# Mutating a nanobody against a Corallincola Hpt domain

Target, an Hpt domain-containing protein from Corallincola: MNTSCLSEETLEKLLADTGIALWPQLRTCFIDEAQSRVEALSNCSNDRQLLLRESHTLCTSGATFGAIVLSECAGRIEGLALAGSPEEINELIAQLERLWQQTQSELLAYQPKEP

Starting nanobody (VHH, 125 residues): QVQLVESGGGSVQAGGSLRLSCAASGRISSIKLSAWFRQAPGKERENVAVILSKDGSTYYAESVKGRFTISRDNAKNTVYLQMNSLKPEDTAVYYCAADILVEGGGGGTFLPFYWGQGTQVTVSS

This is the structural model for those sequences.
């Protein structure tokens, strides 16, 4: 069973379109964007509309970049954003922060192979 | 929804200059990365230049360093490629590409690259 935070299949599909030479720049863009979204979610837990917007964006961008575990967690926050219990949302945000650290480490270590 | 339109291609003698433009239109929340690619006859498409929107950092293929400059006008959602000291080896179809966060669905979506249709650059001896 694969316990990685990344889907290598998804990353391979993304890089087939752009070529692997662009990986460092694409990785930088995703990491910077994801960091901003995680920080926003951590700092605005009382704003349900902002929770919805930020979690939705992270869920979709994570899925595109193969960060499937991060994406699933963001999707759970999205599902609770408007009416979920604050305690459950805060637990998911703490989990998101840990998963983001793991995801970022895996993205930085990922070495695409020339097909 | 999103369209990239290149312009500025054409024919020029070796040593000449051309400036390519790529205008982005549609429901755009932000453009995170813009790039130029080229494909010469019988060759694979290659990345020529990249600009990151966050800090303006640039990257160039070795074959064009010092001759080509990528730049961006954020107010116009337009990226440029200034090509100086052109060589016959620069003859190719040039494509603009961008990593665009699109408005819609309540917050935008980080999608794979958008691509233009390409513009021909021909450099004669």
């Amino acid at each position: 069973m694969n316990t990685s935070c990344l889907s290598e299949e998804t990353l391979e599909k993304l890089l087939a379109d752009t070529g692997i030479a662009l990986w460092p720049q694409l990785r930088t863009c995703f990491i910077d964007e994801a960091q901003s979204r995680v920080e926003a979610l951590s700092n605005c837990s009382n704003d349900r509309q902002l929770l919805l917007r930020e979690s939705h964006t992270l869920c979709t961008s994570g899925a595109t970049f193969g960060a499937i575990v991060l994406s699933e967690c963001a999707g759970r926050i999205e599902g609770l954003a408007l009416a979920g219990s604050p305690e459950e949302i805060n637990e998911l945000i703490a989990q998101l922060e840990r998963l983001w650290q793991q995801t970022q480490s895996e993205l930085l270590a990922y070495q695409p192979k020339e097909p | 929804q999103v369209q990239l339109v290149e312009s500025g291609g054409g024919s020029v003698q070796a040593g000449g200059s051309l400036r390519l433009s790529c205008a982005a239109s549609g429901r755009i929340s932000s453009i995170k990365l813009s790039a130029w690619f080229r494909q010469a006859p019988g060759k694979e498409r290659e990345n020529v230049a990249v600009i990151l929107s966050k800090d303006g950092s640039t990257y160039y293929a070795e074959s064009v360093k010092g001759r080509f400059t990528i730049s961006r006008d954020n107010a116009k959602n337009t990226v440029y490629l200034q090509m100086n000291s052109l060589k016959p080896e620069d003859t190719a179809v040039y494509y603009c590409a961008a990593d665009i966060l699109v408005e819609g669905g309540g917050g935008g979506t980080f999608l794979p690259f958008y691509w233009g249709q390409g513009t021909q650059v021909t450099v004669s001896s």

The site lay on the target's helices, combining nonpolar residues such as L22, L26, C29, F30 and F65 with polar Q25, T57 and T64 and acidic D32 and E33. Numbering is sequential along each chain, with no antibody scheme applied, and every mutation is in the binder. Nothing here was measured: the structures were predicted, and each mutation's effect was inferred from how the model rated the interface.

## Round 1: T109S/F110D

In CDR3, T109 only grazed target T60, while F110 packed against target F30, S61 and F65 and made a backbone hydrogen bond to T64. The double mutant was predicted to bind more weakly than the start and had no reliable pose. Putting a carboxylate where a ring met aromatic side chains was the likelier problem, though neither mutation was tried alone.

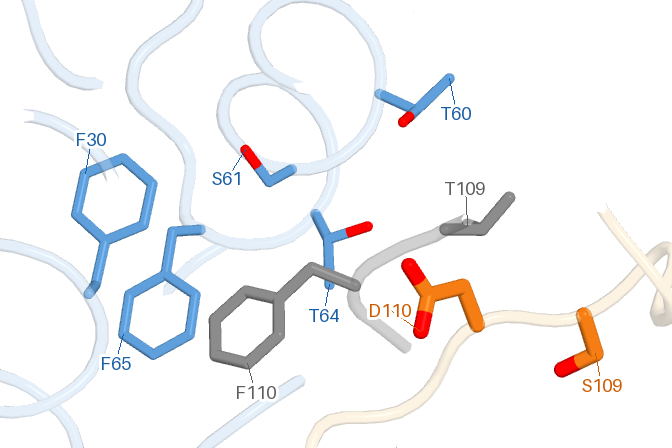
T109S/F110D near target F30, T60, S61, T64 and F65, with old side chains in gray, new ones in orange and target residues in blue. In every panel, a dashed line is a polar contact in that particular model; the description keeps to bonds found in a majority of the models.

## Round 2: G108S/F113S

Also in CDR3, G108 brushed target H56, T57 and T60, and F113 rested on target T18, L22 and L26. The modelled interface deteriorated, leaving the binder's placement uncertain. Serine at 113 probably left the two leucines uncovered, but this pair could not separate that from the effect at 108.

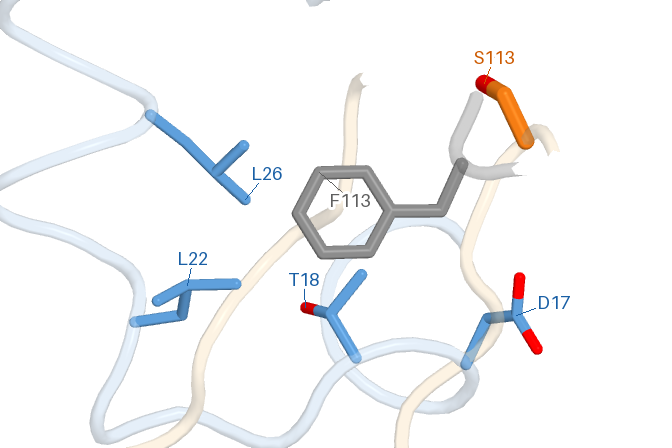
F113S beside target D17, T18, L22 and L26.

## Round 3: S30R

S30, in CDR1, had no consistent contact with the target. Arginine here was predicted to diminish binding, and no dependable pose emerged. The contacts offered no explanation.

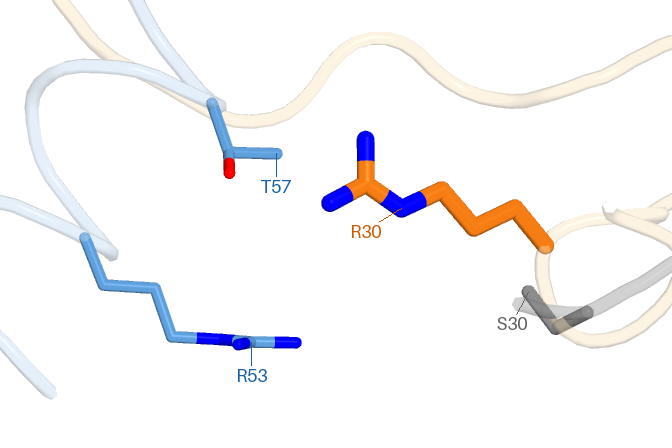
S30R with target R53 and T57.

## Round 4: L33S

CDR1's L33 lay against target Q25 and C29. With serine, predicted affinity was lower and the model could not settle on a pose. A small hydroxyl side chain presumably could not replace leucine's nonpolar packing on this helix.

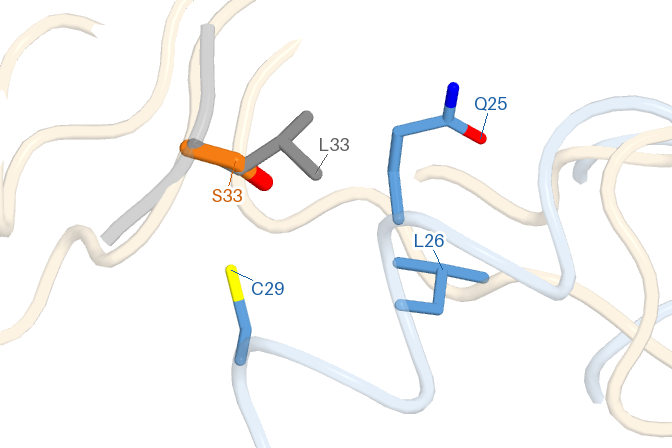
L33S next to target Q25, L26 and C29.

## Round 5: K32L

K32, in CDR1, formed a salt bridge with target E33. The modelled interface improved with leucine, and K32L became the running best. L32 packed against target C29 and E33. Exposed salt bridges often gain little because both charges must shed water, so covering C29 may have been worth more than the lost ion pair.

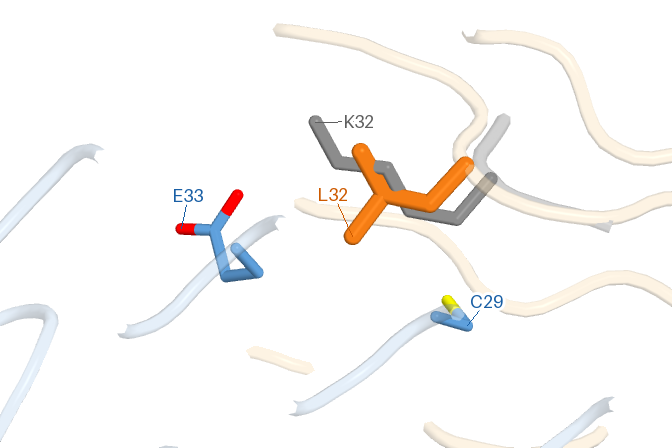
K32L with target C29 and E33.

## Round 6: K54S

In CDR2, K54 both packed against target D32 and formed a salt bridge with it. The serine variant was much less likely to bind, by the model, and lacked a credible pose. Unlike the lysine at 32, this one seemed to matter, probably because its long chain and positive charge both suited the aspartate. Serine offers neither.

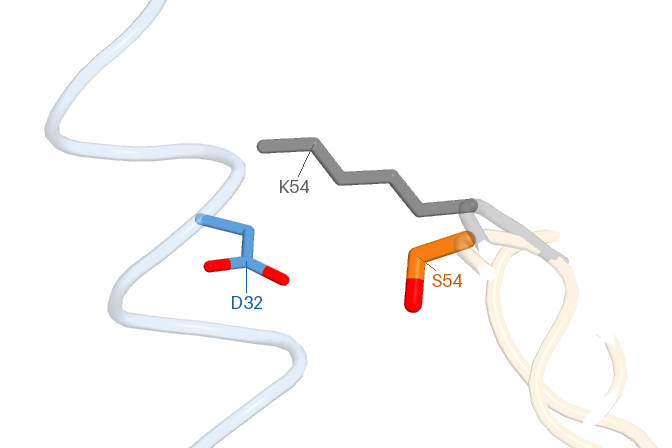
K54S beside target D32.

## Round 7: L33I

In the running best, L33 touched target Q25, L26 and C29. Isoleucine was predicted to bind far more weakly, with no trustworthy pose. The two residues are isomers of similar hydrophobicity, which pointed to shape: isoleucine branches next to the backbone and may not reach the same surface.

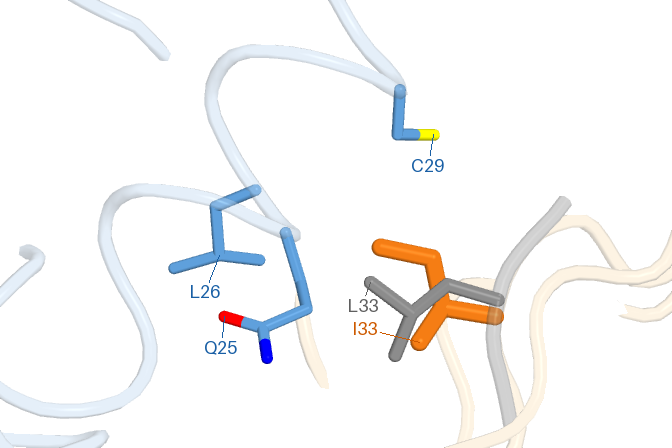
L33I against target Q25, L26 and C29.

## Round 8: F113S

This time F113, still on target T18, L22 and L26, was mutated alone. Predicted affinity was much lower, and the pose became unreliable. Losing the ring was therefore damaging by itself, consistent with this patch needing a large nonpolar partner.

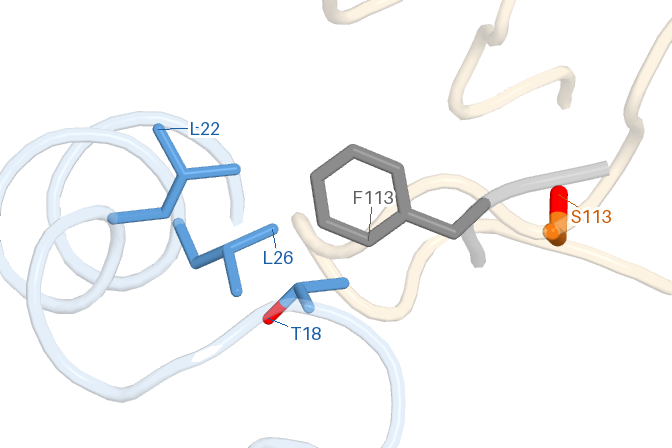
F113S near target T18, L22 and L26.

## Round 9: F113Y

Tyrosine added a hydroxyl to the ring that covered target T18, L22 and L26. The modelled interface deteriorated sharply, and the binder could not be placed with confidence. Being aromatic was apparently not enough. The hydroxyl may have been crowded, or buried among leucines without a hydrogen-bond partner.

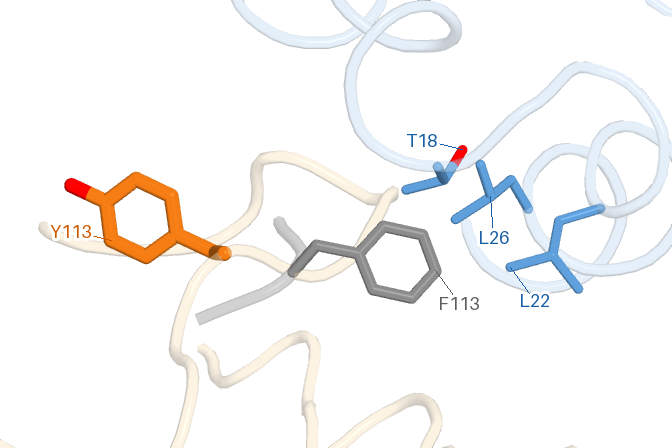
F113Y near target T18, L22 and L26.

## Round 10: L33I/L101P

L33 sat on target Q25, L26 and C29, and CDR3's L101 on target T57. Together the mutations were predicted to diminish binding, and no convincing pose came out. Proline could have constrained the loop or given up packing on T57, but L33I had already fared badly alone, so its role remained unclear.

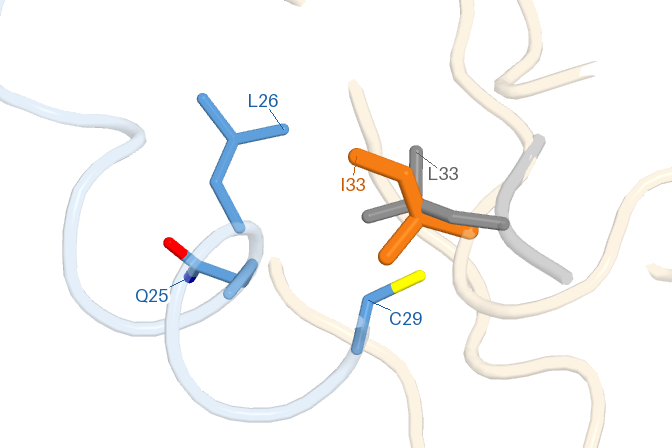
L33I with target Q25, L26 and C29.

## Round 11: V50M

V50, in CDR2, packed against target L22. Methionine made the design less likely to bind, by the model, with an uncertain pose. Both side chains are nonpolar, so the longer one may simply have been too big for the space.

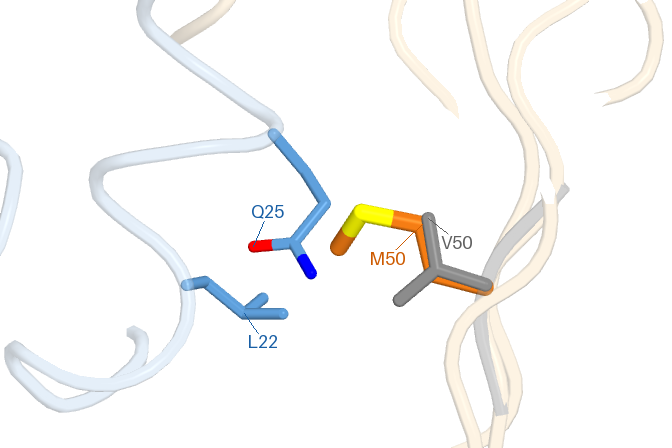
V50M beside target L22 and Q25.

## Round 12: L33F/G107L

L33 contacted target Q25, L26 and C29, while G107 in CDR3 lightly touched target R53, H56 and T57. This variant was predicted to bind much more weakly and had no well-defined pose. Both mutations added bulk, and either could have crowded the interface. Replacing glycine may also have restricted the loop's backbone.

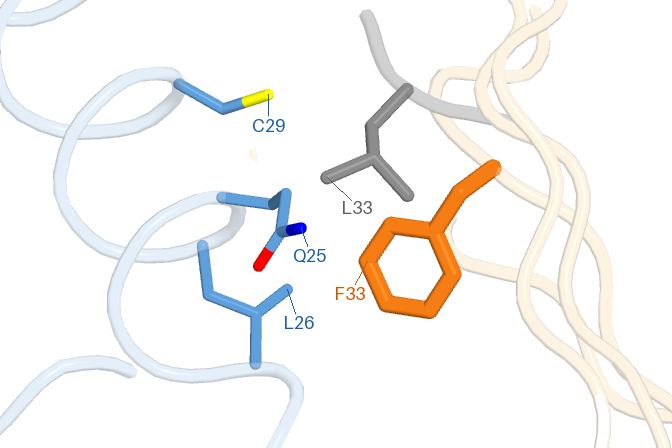
L33F against target Q25, L26 and C29.

## Round 13: S30R/G108A

S30 still had no lasting target contact, and G108 now made a backbone hydrogen bond to target T57. The pair was predicted to boost binding and joined K32L in the running best. R30 formed a salt bridge with target E33, despite lying near the like charge of target R37, and A108 kept the bond to T57.

S30R alone had lost ground in round 3, when the binder's K32 was still present. K32L may have freed target E33 for the arginine, or alanine may have steadied the glycine-rich CDR3. Neither mutation was isolated on this background, so the credit stayed with the pair.

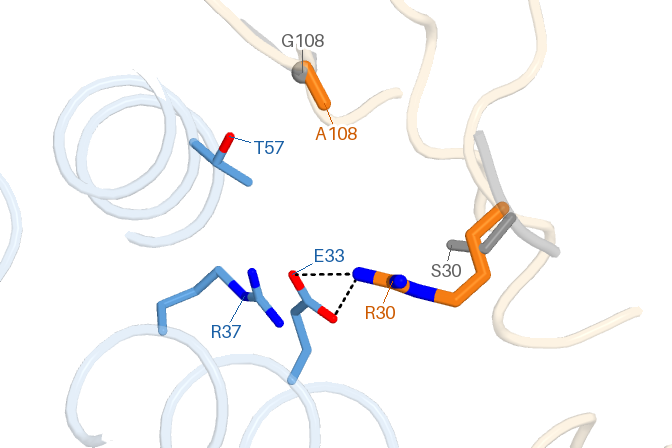
S30R/G108A with target E33, R37 and T57.

## Round 14: D99L

D99, at the start of CDR3, made only glancing contact with target L26 and C29. With leucine, predicted affinity was much higher, and the mutation was carried forward. L99 packed against target F65. The gain plausibly came both from removing a charge beside a nonpolar surface and from adding a side chain that could cover it.

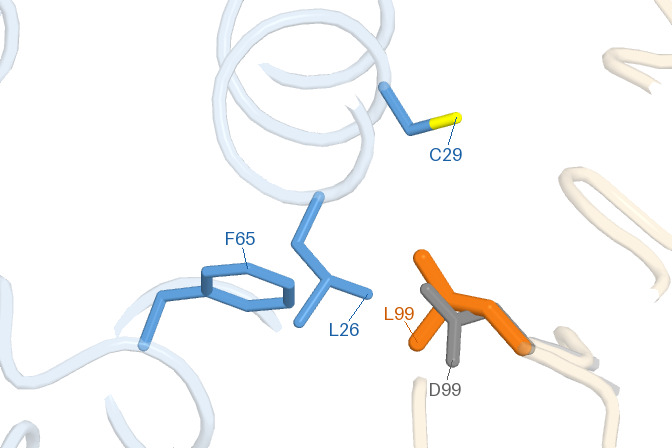
D99L among target L26, C29 and F65.

## Round 15: L33N

L33 remained on target Q25, L26 and C29. Asparagine was predicted to diminish binding greatly, leaving no reliable pose. It branches at the same point as leucine but is polar. Taken with the serine and isoleucine results, this suggested that the position needed both leucine's shape and its hydrophobicity.

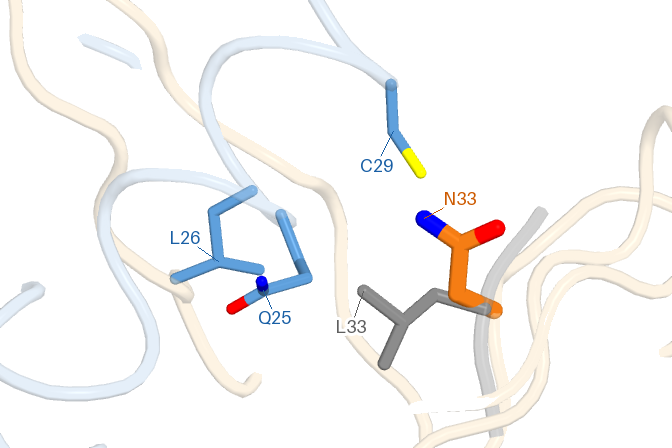
L33N next to target Q25, L26 and C29.

## Round 16: P112G

CDR3's P112 had packed on target L14 and T64 at the start, but had no persistent target contact in the running best. The glycine variant was predicted to bind more tightly and was kept. G112 made no stable contact either, so direct interactions did not explain the gain. A freer backbone may have helped neighbouring L111 and F113 settle.

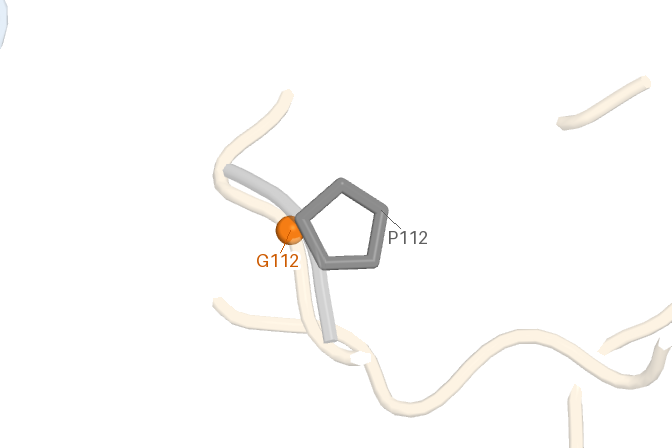
P112G, with no target residue close enough to be drawn.

## The best design and what the target wants

The best design overall carried S30R/K32L/D99L/G108A/P112G. It was much more likely to bind than the start, by the model, and its interface was predicted with confidence.

Final sequence: QVQLVESGGGSVQAGGSLRLSCAASGRISRILLSAWFRQAPGKERENVAVILSKDGSTYYAESVKGRFTISRDNAKNTVYLQMNSLKPEDTAVYYCAALILVEGGGGATFLGFYWGQGTQVTVSS

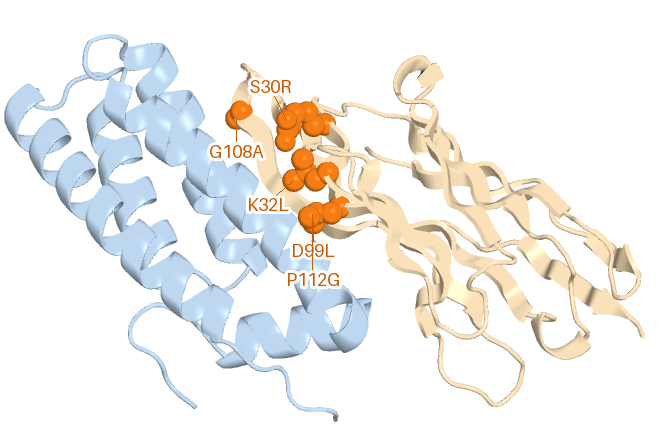
The final complex, with the target in pale blue, the binder in pale orange and side chains that differ from the start as orange spheres.

The predictions favored close-fitting nonpolar side chains over the target's hydrophobic surface. On the binder, that meant leucine at 33 against target L22, Q25, L26 and C29, and phenylalanine at 113 against target T18, L22 and L26. It also meant leucine at 32 on target C29, leucine at 99 on target F65, and a compact valine at 50 by target L22.

Positive charge was favored at binder position 54, facing target D32. Arginine at 30, facing target E33, was favored only in the company of L32 and A108.

CDR3 appeared to shift along the way, and ended up favoring glycine over proline at 112. In the final model, binder F110 lay on target T60, while L111 had taken over the packing on target S61 and F65 and the backbone hydrogen bond to T64. Binder T109 hydrogen-bonded to target T57 and T60, and framework R45 and W115 to target D17. None of these contacts was tested by a single mutation.

The predictions argued against leaving an aspartate at binder position 99, trading K54 for serine, or putting polar groups at 33 or 113. Even conservative swaps (L33I, F113Y and V50M) were disfavored, so side-chain shape appeared to matter along with hydrophobicity.